Improving a nanobody against a core-binding domain, one step at a time

Target, a core-binding (CB) domain-containing protein from the Bacteroidota/Chlorobiota group: MNEAYNLLVNEKEKFLHFFKHRFPVFHNSNVFYRDIEYSVRYYLESRNVKLNTNTLIKVTGELIRYFETNTIFVYMSPKTWMINYPEFVTAPPVVETEAGVTK

Starting binder, a nanobody of 123 residues: QVQLQESGGGLVQAGGSLRLTCALSERIDSILLLGWFRQPPGKEREFVASLNVDRDSTHYTDSVKGRFTISRDNAENTLYLQMNSLKTEDTAVYYCAARGKDSISPYGGYDYWGQGTQVTVSS

Predicted starting complex, target first:
């Protein structure tokens, strides 16, 4: 059993917020393999888990399949998904209004 | 291995309806994801609709919402796309696609694809 994959699945909400913070992701927006892979790498590194390139690709693919199974990612085209995650329905960023409102 | 065969394409006037059928060589309960895609003339293949079999949940691209319905018949081992209020922009080759529950695809997506059926919507 891959420990890194299990970490990501067990903490999927935290991972998705980490992903959204790095890339401005909104409900029903497109998400791309390159951005997902980078987010997996940096999230795991923030948890003191470092993967070689081959293992990173495998774990990223497994996470994507998990999100497809759970209807969080909807496959659109090669390396492109639509994210179906209603929690990310937000108006264009409150941050743009110097909101830091939710500091 | 899952083999898929589309049928039901043809020529139809704008505003008309058409029902596409996709016959599967495997039982639908061995399938996780079912989908319809289309390739308009001179364009890349694009997403139309998907169905997650276990969750019985569907998703549609915005341009077809309210006009197209994806459905299945487990007894007939068949996926459908009911297309109503057709527009000339719907002209494309339509493909069905499937991902089995035992899929090993490293990048997600669909493992099995049909050969396509032509839908032509005339004005």
């Amino acid at each position: 059993m891959n420990e890194a994959y299990n970490l990501l699945v067990n903490e999927k909400e935290k991972f998705l917020h980490f992903f959204k913070h790095r890339f401005p992701v909104f409900h029903n927006s497109n998400v791309f393999y390159r951005d997902i892979e980078y987010s997996v790498r940096y999230y795991l590194e923030s948890r003191n888990v470092k993967l070689n390139t081959n293992t990173l690709i495998k774990v990223t693919g497994e996470l994507i399949r998990y999100f497809e199974t759970n209807t969080i990612f909807v496959y659109m085209s090669p390396k492109t998904w639509m994210i179906n995650y209603p929690e990310f329905v937000t108006a264009p960023p409150v941050v743009e209004t110097e909101a830091g409102v939710t500091k | 291995q899952v083999q898929l065969q589309e049928s039901g394409g043809g020529l139809v006037q704008a505003g008309g309806s058409l029902r596409l059928t996709c016959a599967l060589s495997e039982r639908i309960d061995s399938i996780l994801l079912l989908g319809w895609f289309r390739q308009p003339p001179g364009k890349e293949r694009e997403f139309v609709a998907s169905l997650n079999v276990d969750r019985d949940s569907t998703h549609y691209t915005d341009s077809v919402k309210g006009r197209f319905t994806i459905s299945r018949d487990n007894a007939e081992n068949t996926l459908y796309l009911q297309m109503n209020s057709l527009k000339t922009e719907d002209t494309a080759v339509y493909y069905c696609a499937a991902r089995g529950k035992d899929s090993i695809s490293p990048y997600g997506g669909y493992d099995y694809w049909g050969q396509g059926t032509q839908v032509t919507v005339s004005s």

Both the structures and the binding outcomes below are computed: each verdict rests on how well a predicted interface scores, not on a measurement. Residues are numbered sequentially along each chain as shown, not by an antibody numbering scheme.

The site on the target combines a helical face with a neighboring strand region. The helical part offers Tyr33, Arg65, Glu68, Thr69 and Asn70, a mixture of charged, polar and aromatic groups. The strands offer Val74, Tyr75, Met76 and Met82, which are mostly nonpolar, and Thr71 lies in a loop between the two.

In the starting model, the binder's CDR3 covers much of the helical face. Its Arg99 forms a salt bridge with target Glu68 but also sits close to target Arg65, which carries the same charge. The backbones of binder Ser105 and Gly109 hydrogen-bond to target Arg65 and Glu68, while binder Tyr107 rests on target Tyr33 and Ile57, and binder Tyr110 on target Tyr75. From CDR2, the side chains of binder Asn52 and Arg55 hydrogen-bond around target Thr69 and Asn70, and binder His59 lies against target Val74 and Met82. Binder Leu32, in CDR1, meets target Thr69, and the framework residues Phe37 and Phe47 cover target Tyr75, Val74 and Met76.

Each step below changes one or two binder residues in the parent sequence, meaning the best design so far. A mutation is carried forward only if the result is predicted to beat that parent.

Step 1. The mutation is tryptophan in place of Ser57, in CDR2. Its effect on binding is predicted to be strongly detrimental, so the parent sequence stays as it was. Ser57 is a small polar residue that only grazes target Thr71. With tryptophan there, the model no longer settles on a reliable placement of the binder, so no new contacts can be read. A likely reason is size: tryptophan is far larger than serine and may not fit this edge of the interface.

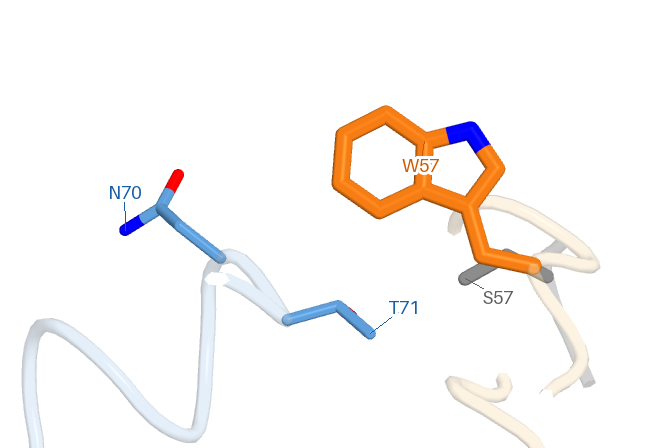
Tryptophan in place of binder Ser57, near target Asn70 and Thr71, with the old side chain in gray, the new one in orange and the target's residues in blue. The close-ups each come from a single predicted structure, whose polar contacts are dashed; the discussion ignores those that don't recur across predictions.

Step 2. The mutations are isoleucine in place of Arg99 and arginine in place of Ile104, both in CDR3. According to the prediction, the pair makes the binder much worse at holding the target, and the parent sequence is kept. Arg99 supplies the salt bridge to target Glu68, while Ile104 has no steady contact with the target. The double mutant gives no trustworthy pose. Isoleucine cannot form a salt bridge, which may contribute, but the two mutations arrive together and their shares cannot be separated.

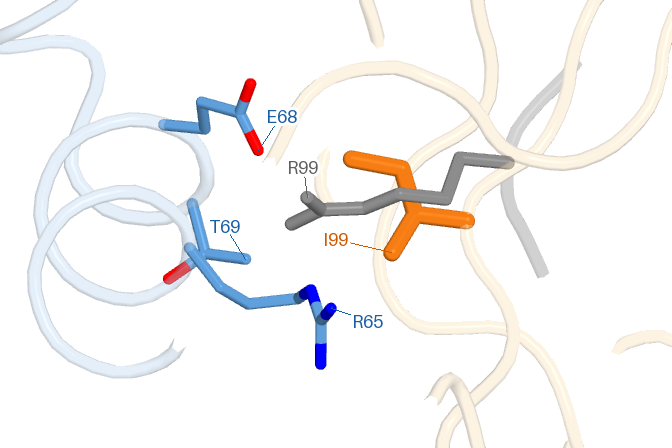
Isoleucine in place of binder Arg99, near target Arg65, Glu68 and Thr69.

Step 3. The mutation is valine in place of Arg99, in CDR3. Introduced into the parent sequence, it is predicted to produce a loss in binding to the target, and it is not carried forward. Here position 99 changes alone. Valine rests against target Arg65, and the salt bridge to target Glu68 is gone. Nearby, binder Leu33 moves onto Glu68, and the backbone hydrogen bond to Arg65 passes from binder Ser105 to binder Gly109. The simplest inference is that these adjustments do not make up for the lost charge pairing, even though the arginine also sits near a like charge.

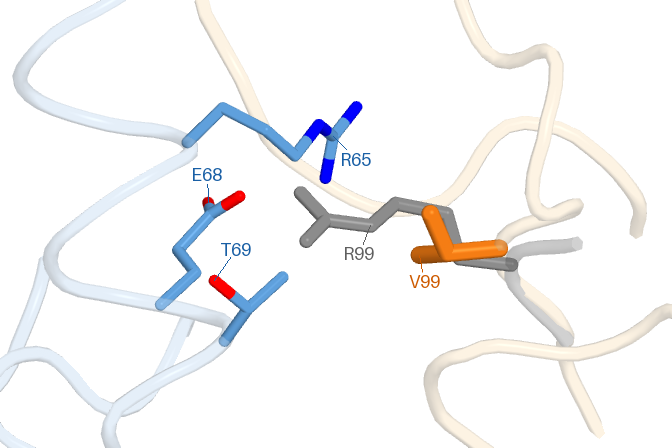
Valine in place of binder Arg99, near target Arg65, Glu68 and Thr69.

Step 4. The mutation is alanine in place of Gly109, in CDR3. The effect on binding is predicted to be strongly detrimental, and the parent sequence remains unchanged. Gly109 touches the target through its backbone, which hydrogen-bonds to target Glu68. Alanine adds only a methyl group, yet the modelled complex loses its defined arrangement. Perhaps there is no room for a side chain here, or the loop needs the flexibility that glycine allows.

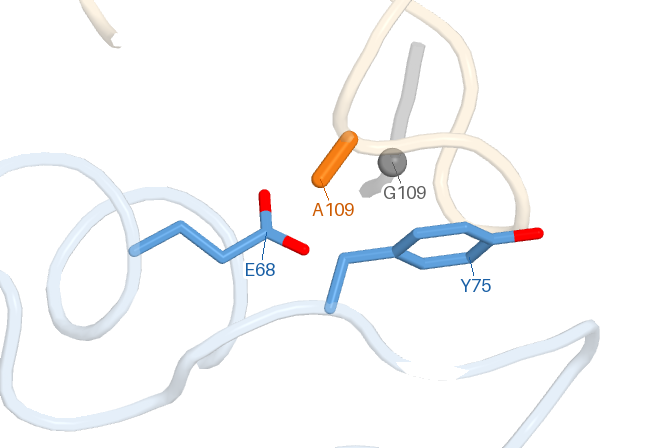
Alanine in place of binder Gly109, near target Glu68 and Tyr75.

Step 5. The mutations are valine in place of His59, in CDR2, and leucine in place of Tyr107, in CDR3. According to the prediction, the pair makes the binder better at holding the target, and this design becomes the parent sequence. Valine keeps the contact with target Val74 but gives up Met82; leucine keeps target Tyr33 but gives up Ile57. Elsewhere, binder Asn52 exchanges its packing against target Thr71 for a hydrogen bond to it, and the backbone of binder Pro106 gains a hydrogen bond to target Arg65. Both new side chains are nonpolar, which plausibly suits their neighbors, but the gain cannot be assigned to either one.

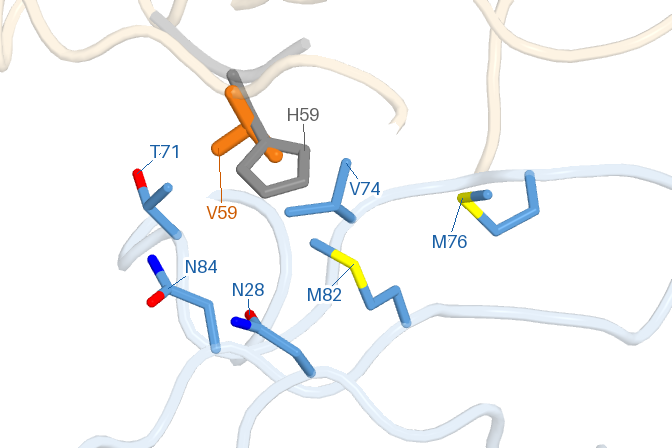
Valine in place of binder His59, near target Thr71, Val74, Met76 and Met82.

Step 6. The mutation is lysine in place of Leu33, in CDR1. Introduced into the parent sequence, it is predicted to produce a large loss in binding to the target, and it is dropped. Leu33 makes only slight contact with target Glu68. Lysine's positive charge might seem welcome beside a glutamate, but the prediction offers no dependable pose in which the two meet. The contacts do not explain the result.

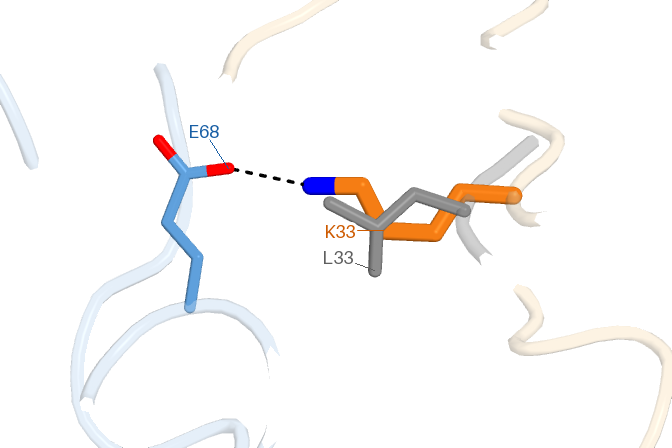
Lysine in place of binder Leu33, near target Glu68.

Step 7. The mutations are leucine in place of Asn52, in CDR2, and arginine in place of Ser105, in CDR3. Their combined effect on binding is predicted to be detrimental, so the parent sequence stands. Asn52 uses its side chain to hydrogen-bond to the backbone of target Thr69 and to target Thr71; leucine still covers both threonines but cannot make those bonds. At position 105, the backbone hydrogen bond to target Arg65 disappears, and the new arginine merely brushes that residue. Lost hydrogen bonding is a reasonable explanation for the pair, though neither mutation is isolated.

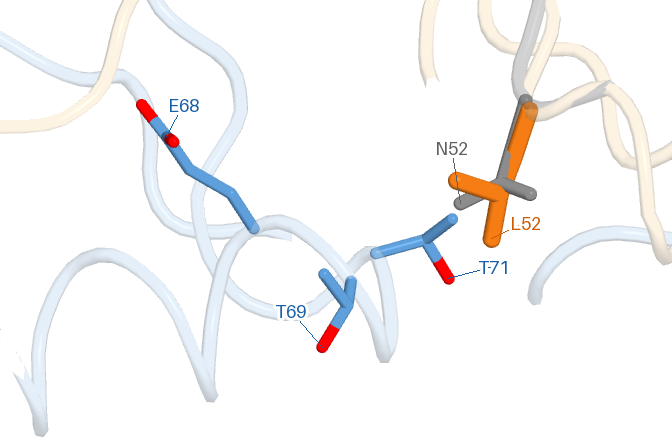
Leucine in place of binder Asn52, near target Glu68, Thr69 and Thr71.

Step 8. The mutations are tyrosine in place of Leu32, in CDR1, and isoleucine in place of Tyr110, in CDR3. According to the prediction, the pair makes the binder much worse at holding the target, and neither is kept. Leu32 lies against target Thr69, and Tyr110 against target Tyr75. No clear binding arrangement emerges for the double mutant. Replacing Tyr110 removes an aromatic ring that faces another aromatic residue, which may matter, but the change at position 32 could be equally responsible.

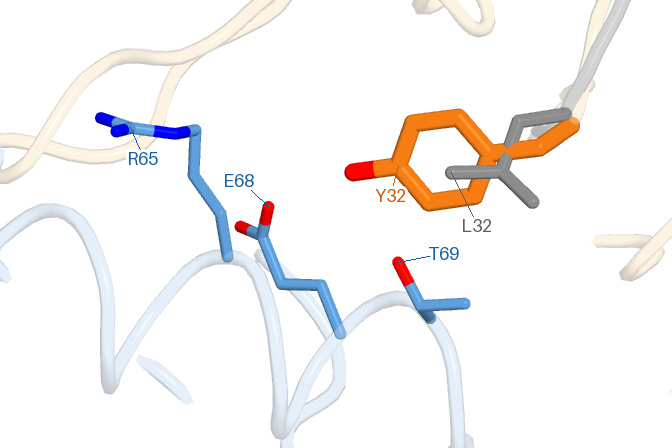
Tyrosine in place of binder Leu32, laid onto the parent's pose near target Arg65, Glu68 and Thr69.

Step 9. The mutations are aspartate in place of Ser105 and lysine in place of Gly109, both in CDR3. Introduced into the parent sequence, they are predicted to produce a large loss in binding to the target, and the parent is retained. Both original residues hydrogen-bond through their backbones, Ser105 to target Arg65 and Gly109 to target Glu68. On charge alone, aspartate near Arg65 and lysine near Glu68 look complementary, yet the model cannot place the binder with any certainty. The long side chain at position 109 may be the obstacle, given that alanine alone fares badly there, but the pair does not prove it.

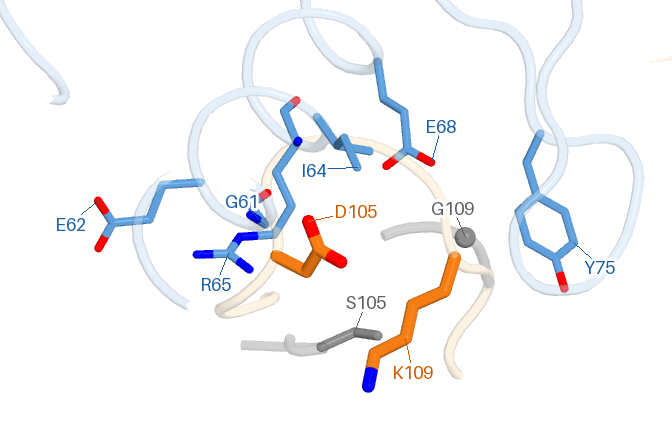
Aspartate in place of binder Ser105 and lysine in place of binder Gly109, laid onto the parent's pose near target Arg65 and Glu68.

Step 10. The mutation is isoleucine in place of Pro106, in CDR3. The effect on binding is predicted to be detrimental, and the mutation is set aside. The backbone of Pro106 hydrogen-bonds to target Arg65. Isoleucine loses that bond and only skims target Lys58, Gly61, Glu62 and Arg65, although the backbone of binder Ser103 picks up a hydrogen bond to Arg65. Proline restrains the backbone in a way isoleucine does not, so the loop may hold its shape less well.

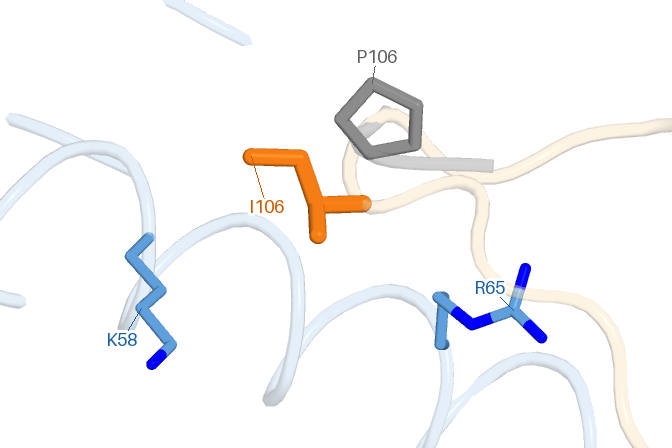
Isoleucine in place of binder Pro106, near target Lys58 and Arg65.

Step 11. The mutation is histidine in place of Ser57, in CDR2. According to the prediction, it makes the binder better at holding the target, and the design carrying it becomes the parent sequence. Where serine only grazes target Thr71, histidine lies firmly against it and hydrogen-bonds to target Asn84. Binder Asn52 and Arg55 now also rest on Thr71, and binder Val59 reaches target Met82, though Asn52 gives up its hydrogen bond to Thr71. Histidine probably succeeds by offering both a flat ring and a polar group at a size this spot can accept.

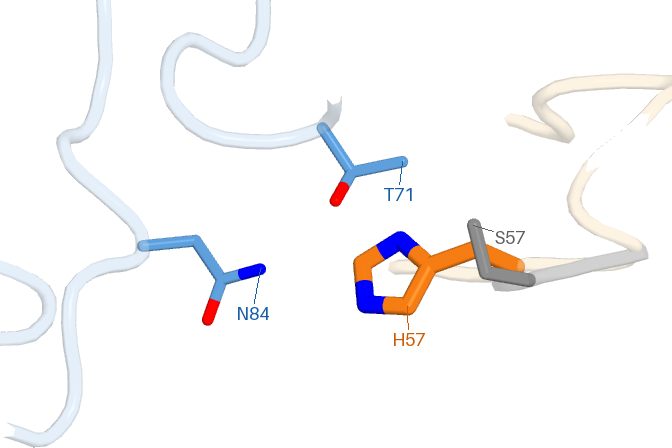
Histidine in place of binder Ser57, near target Thr71 and Asn84.

Step 12. The mutations are lysine in place of His57, in CDR2, and tryptophan in place of Gly109, in CDR3. Introduced into the parent sequence, they are predicted to produce a large loss in binding to the target, so histidine and glycine stay. His57 touches target Thr71 and Asn84, while Gly109 offers its backbone to target Glu68. The predicted complex becomes too uncertain to interpret. Tryptophan's bulk at position 109 is a natural suspect, but lysine also removes the histidine ring, and the two effects are not separated.

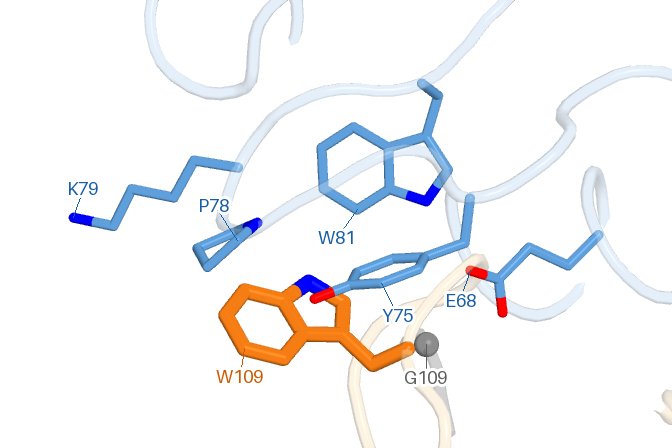
Tryptophan in place of binder Gly109, laid onto the parent's pose near target Glu68, Tyr75 and Trp81.

Step 13. The mutations are threonine in place of Ser50, in CDR2, and glycine in place of Tyr110, in CDR3. Their combined effect on binding is predicted to be strongly detrimental, and the parent sequence is unchanged. Ser50 has only a marginal contact with target Val74, whereas Tyr110 lies against target Tyr75. Again the model finds no reliable pose. Glycine leaves nothing to cover Tyr75, which is a plausible cause, though threonine's part remains unknown.

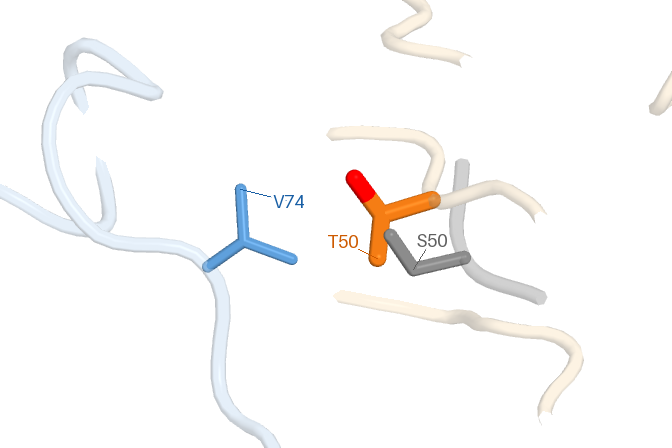
Threonine in place of binder Ser50, near target Val74.

Step 14. The mutation is proline in place of Ser105, in CDR3. According to the prediction, it makes the binder better at holding the target, and the result is the new parent sequence. The backbone hydrogen bond to target Arg65 survives, and the proline ring now lies against that same residue. Binder Ile104 also reaches Arg65, and binder Leu107 gains contact with target Lys79. Proline's rigidity may help to hold the loop in a shape that favors these contacts.

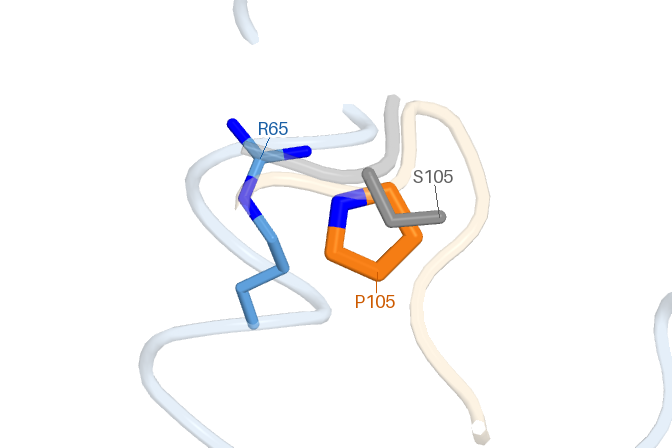
Proline in place of binder Ser105, near target Arg65.

Step 15. The mutation is arginine in place of Pro105, in CDR3. Introduced into the parent sequence, it is predicted to produce a large loss in binding to the target, and proline is kept. The backbone hydrogen bond to target Arg65 persists, but the packing against Arg65 is lost, both from position 105 and from binder Ile104. Pro106 loses its backbone hydrogen bond to Arg65, and Asn52 loses its side-chain bond to the backbone of target Glu68; a new backbone bond from binder Ser103 to Arg65 is the only gain. Placing a positive charge beside Arg65 probably causes repulsion.

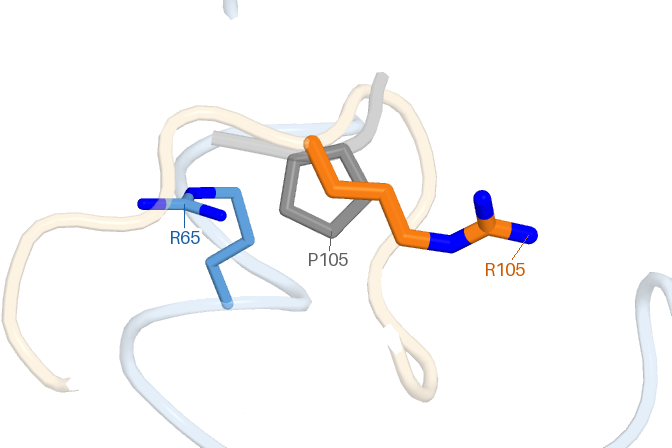
Arginine in place of binder Pro105, near target Arg65.

Step 16. The mutations are methionine in place of Leu32, in CDR1, and isoleucine in place of Gly108, in CDR3. Their combined effect on binding is predicted to be strongly detrimental, and the parent sequence is retained. Methionine still covers target Thr69. Isoleucine settles onto target Gly61, Ile64 and Trp81, where glycine had little contact, and the backbones of binder Ser103 and Leu107 gain hydrogen bonds to target Arg65. Meanwhile CDR2 loses ground: Asn52 no longer bonds to the backbone of Glu68, Arg55 leaves Thr71, and Val59 leaves Met82. New CDR3 contacts may come at the expense of CDR2, but the contacts alone do not account for so large a drop.

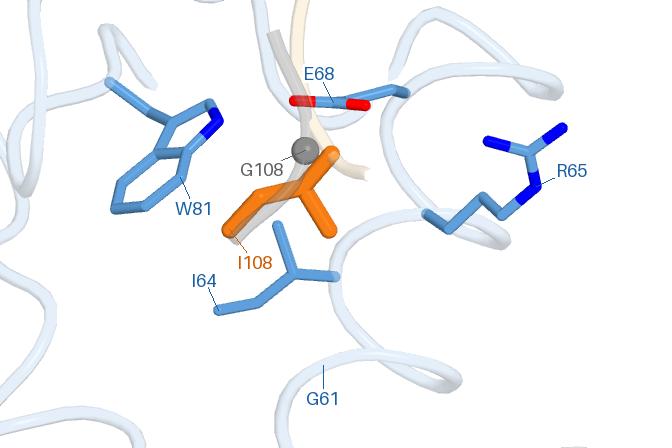
Isoleucine in place of binder Gly108, near target Gly61, Ile64, Arg65, Glu68 and Trp81.

The best design overall is therefore the parent sequence from step 14. It differs from the start by histidine at position 57, valine at 59, proline at 105 and leucine at 107, and it is predicted to bind far better than the starting nanobody.

Final binder: QVQLQESGGGLVQAGGSLRLTCALSERIDSILLLGWFRQPPGKEREFVASLNVDRDHTVYTDSVKGRFTISRDNAENTLYLQMNSLKTEDTAVYYCAARGKDSIPPLGGYDYWGQGTQVTVSS

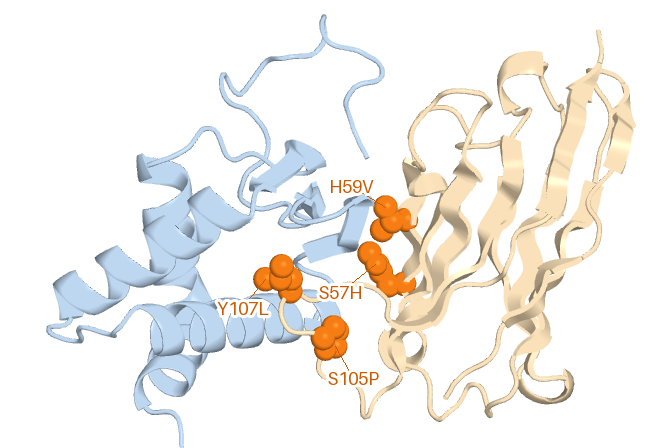
The whole final complex, with the target in pale blue, the binder in pale orange and the side chains that differ from the start shown as orange spheres.

What this target wants from a binder

The predictions favor a binder that meets the charged helical face with a well-shaped CDR3 and the Thr71 region with a compact CDR2. At position 99 they favor arginine, which pairs with target Glu68; valine alone is worse, and isoleucine fails in a pair. Beside target Arg65, position 105 favors proline over serine. Arginine there is strongly disfavored on its own, and aspartate appears only in a failed pair, so opposite charge is no proven remedy. Proline is also preferred over isoleucine at 106.

Position 109 calls for glycine: alanine alone is enough to spoil the prediction, and lysine and tryptophan fail in pairs. Glycine at 108 and tyrosine at 110, which covers target Tyr75, also look worth keeping, though every change to them is tested alongside another.

In CDR2, position 57 favors histidine, a medium-sized ring with a polar side, over small serine or bulky tryptophan. Asparagine at 52 brings hydrogen bonds that leucine cannot, but that evidence comes from a pair. Valine at 59 and leucine at 107 are favored together, with their separate merits unknown. In CDR1, lysine at 33 is best avoided, while leucine at 32 is the safer choice, again on paired evidence only.

The broader lesson is that extra contact is not enough. The predictions favor changes that add contact while preserving the loop's backbone bonds, and they disfavor bulk where glycine sits and positive charge at position 105, beside Arg65.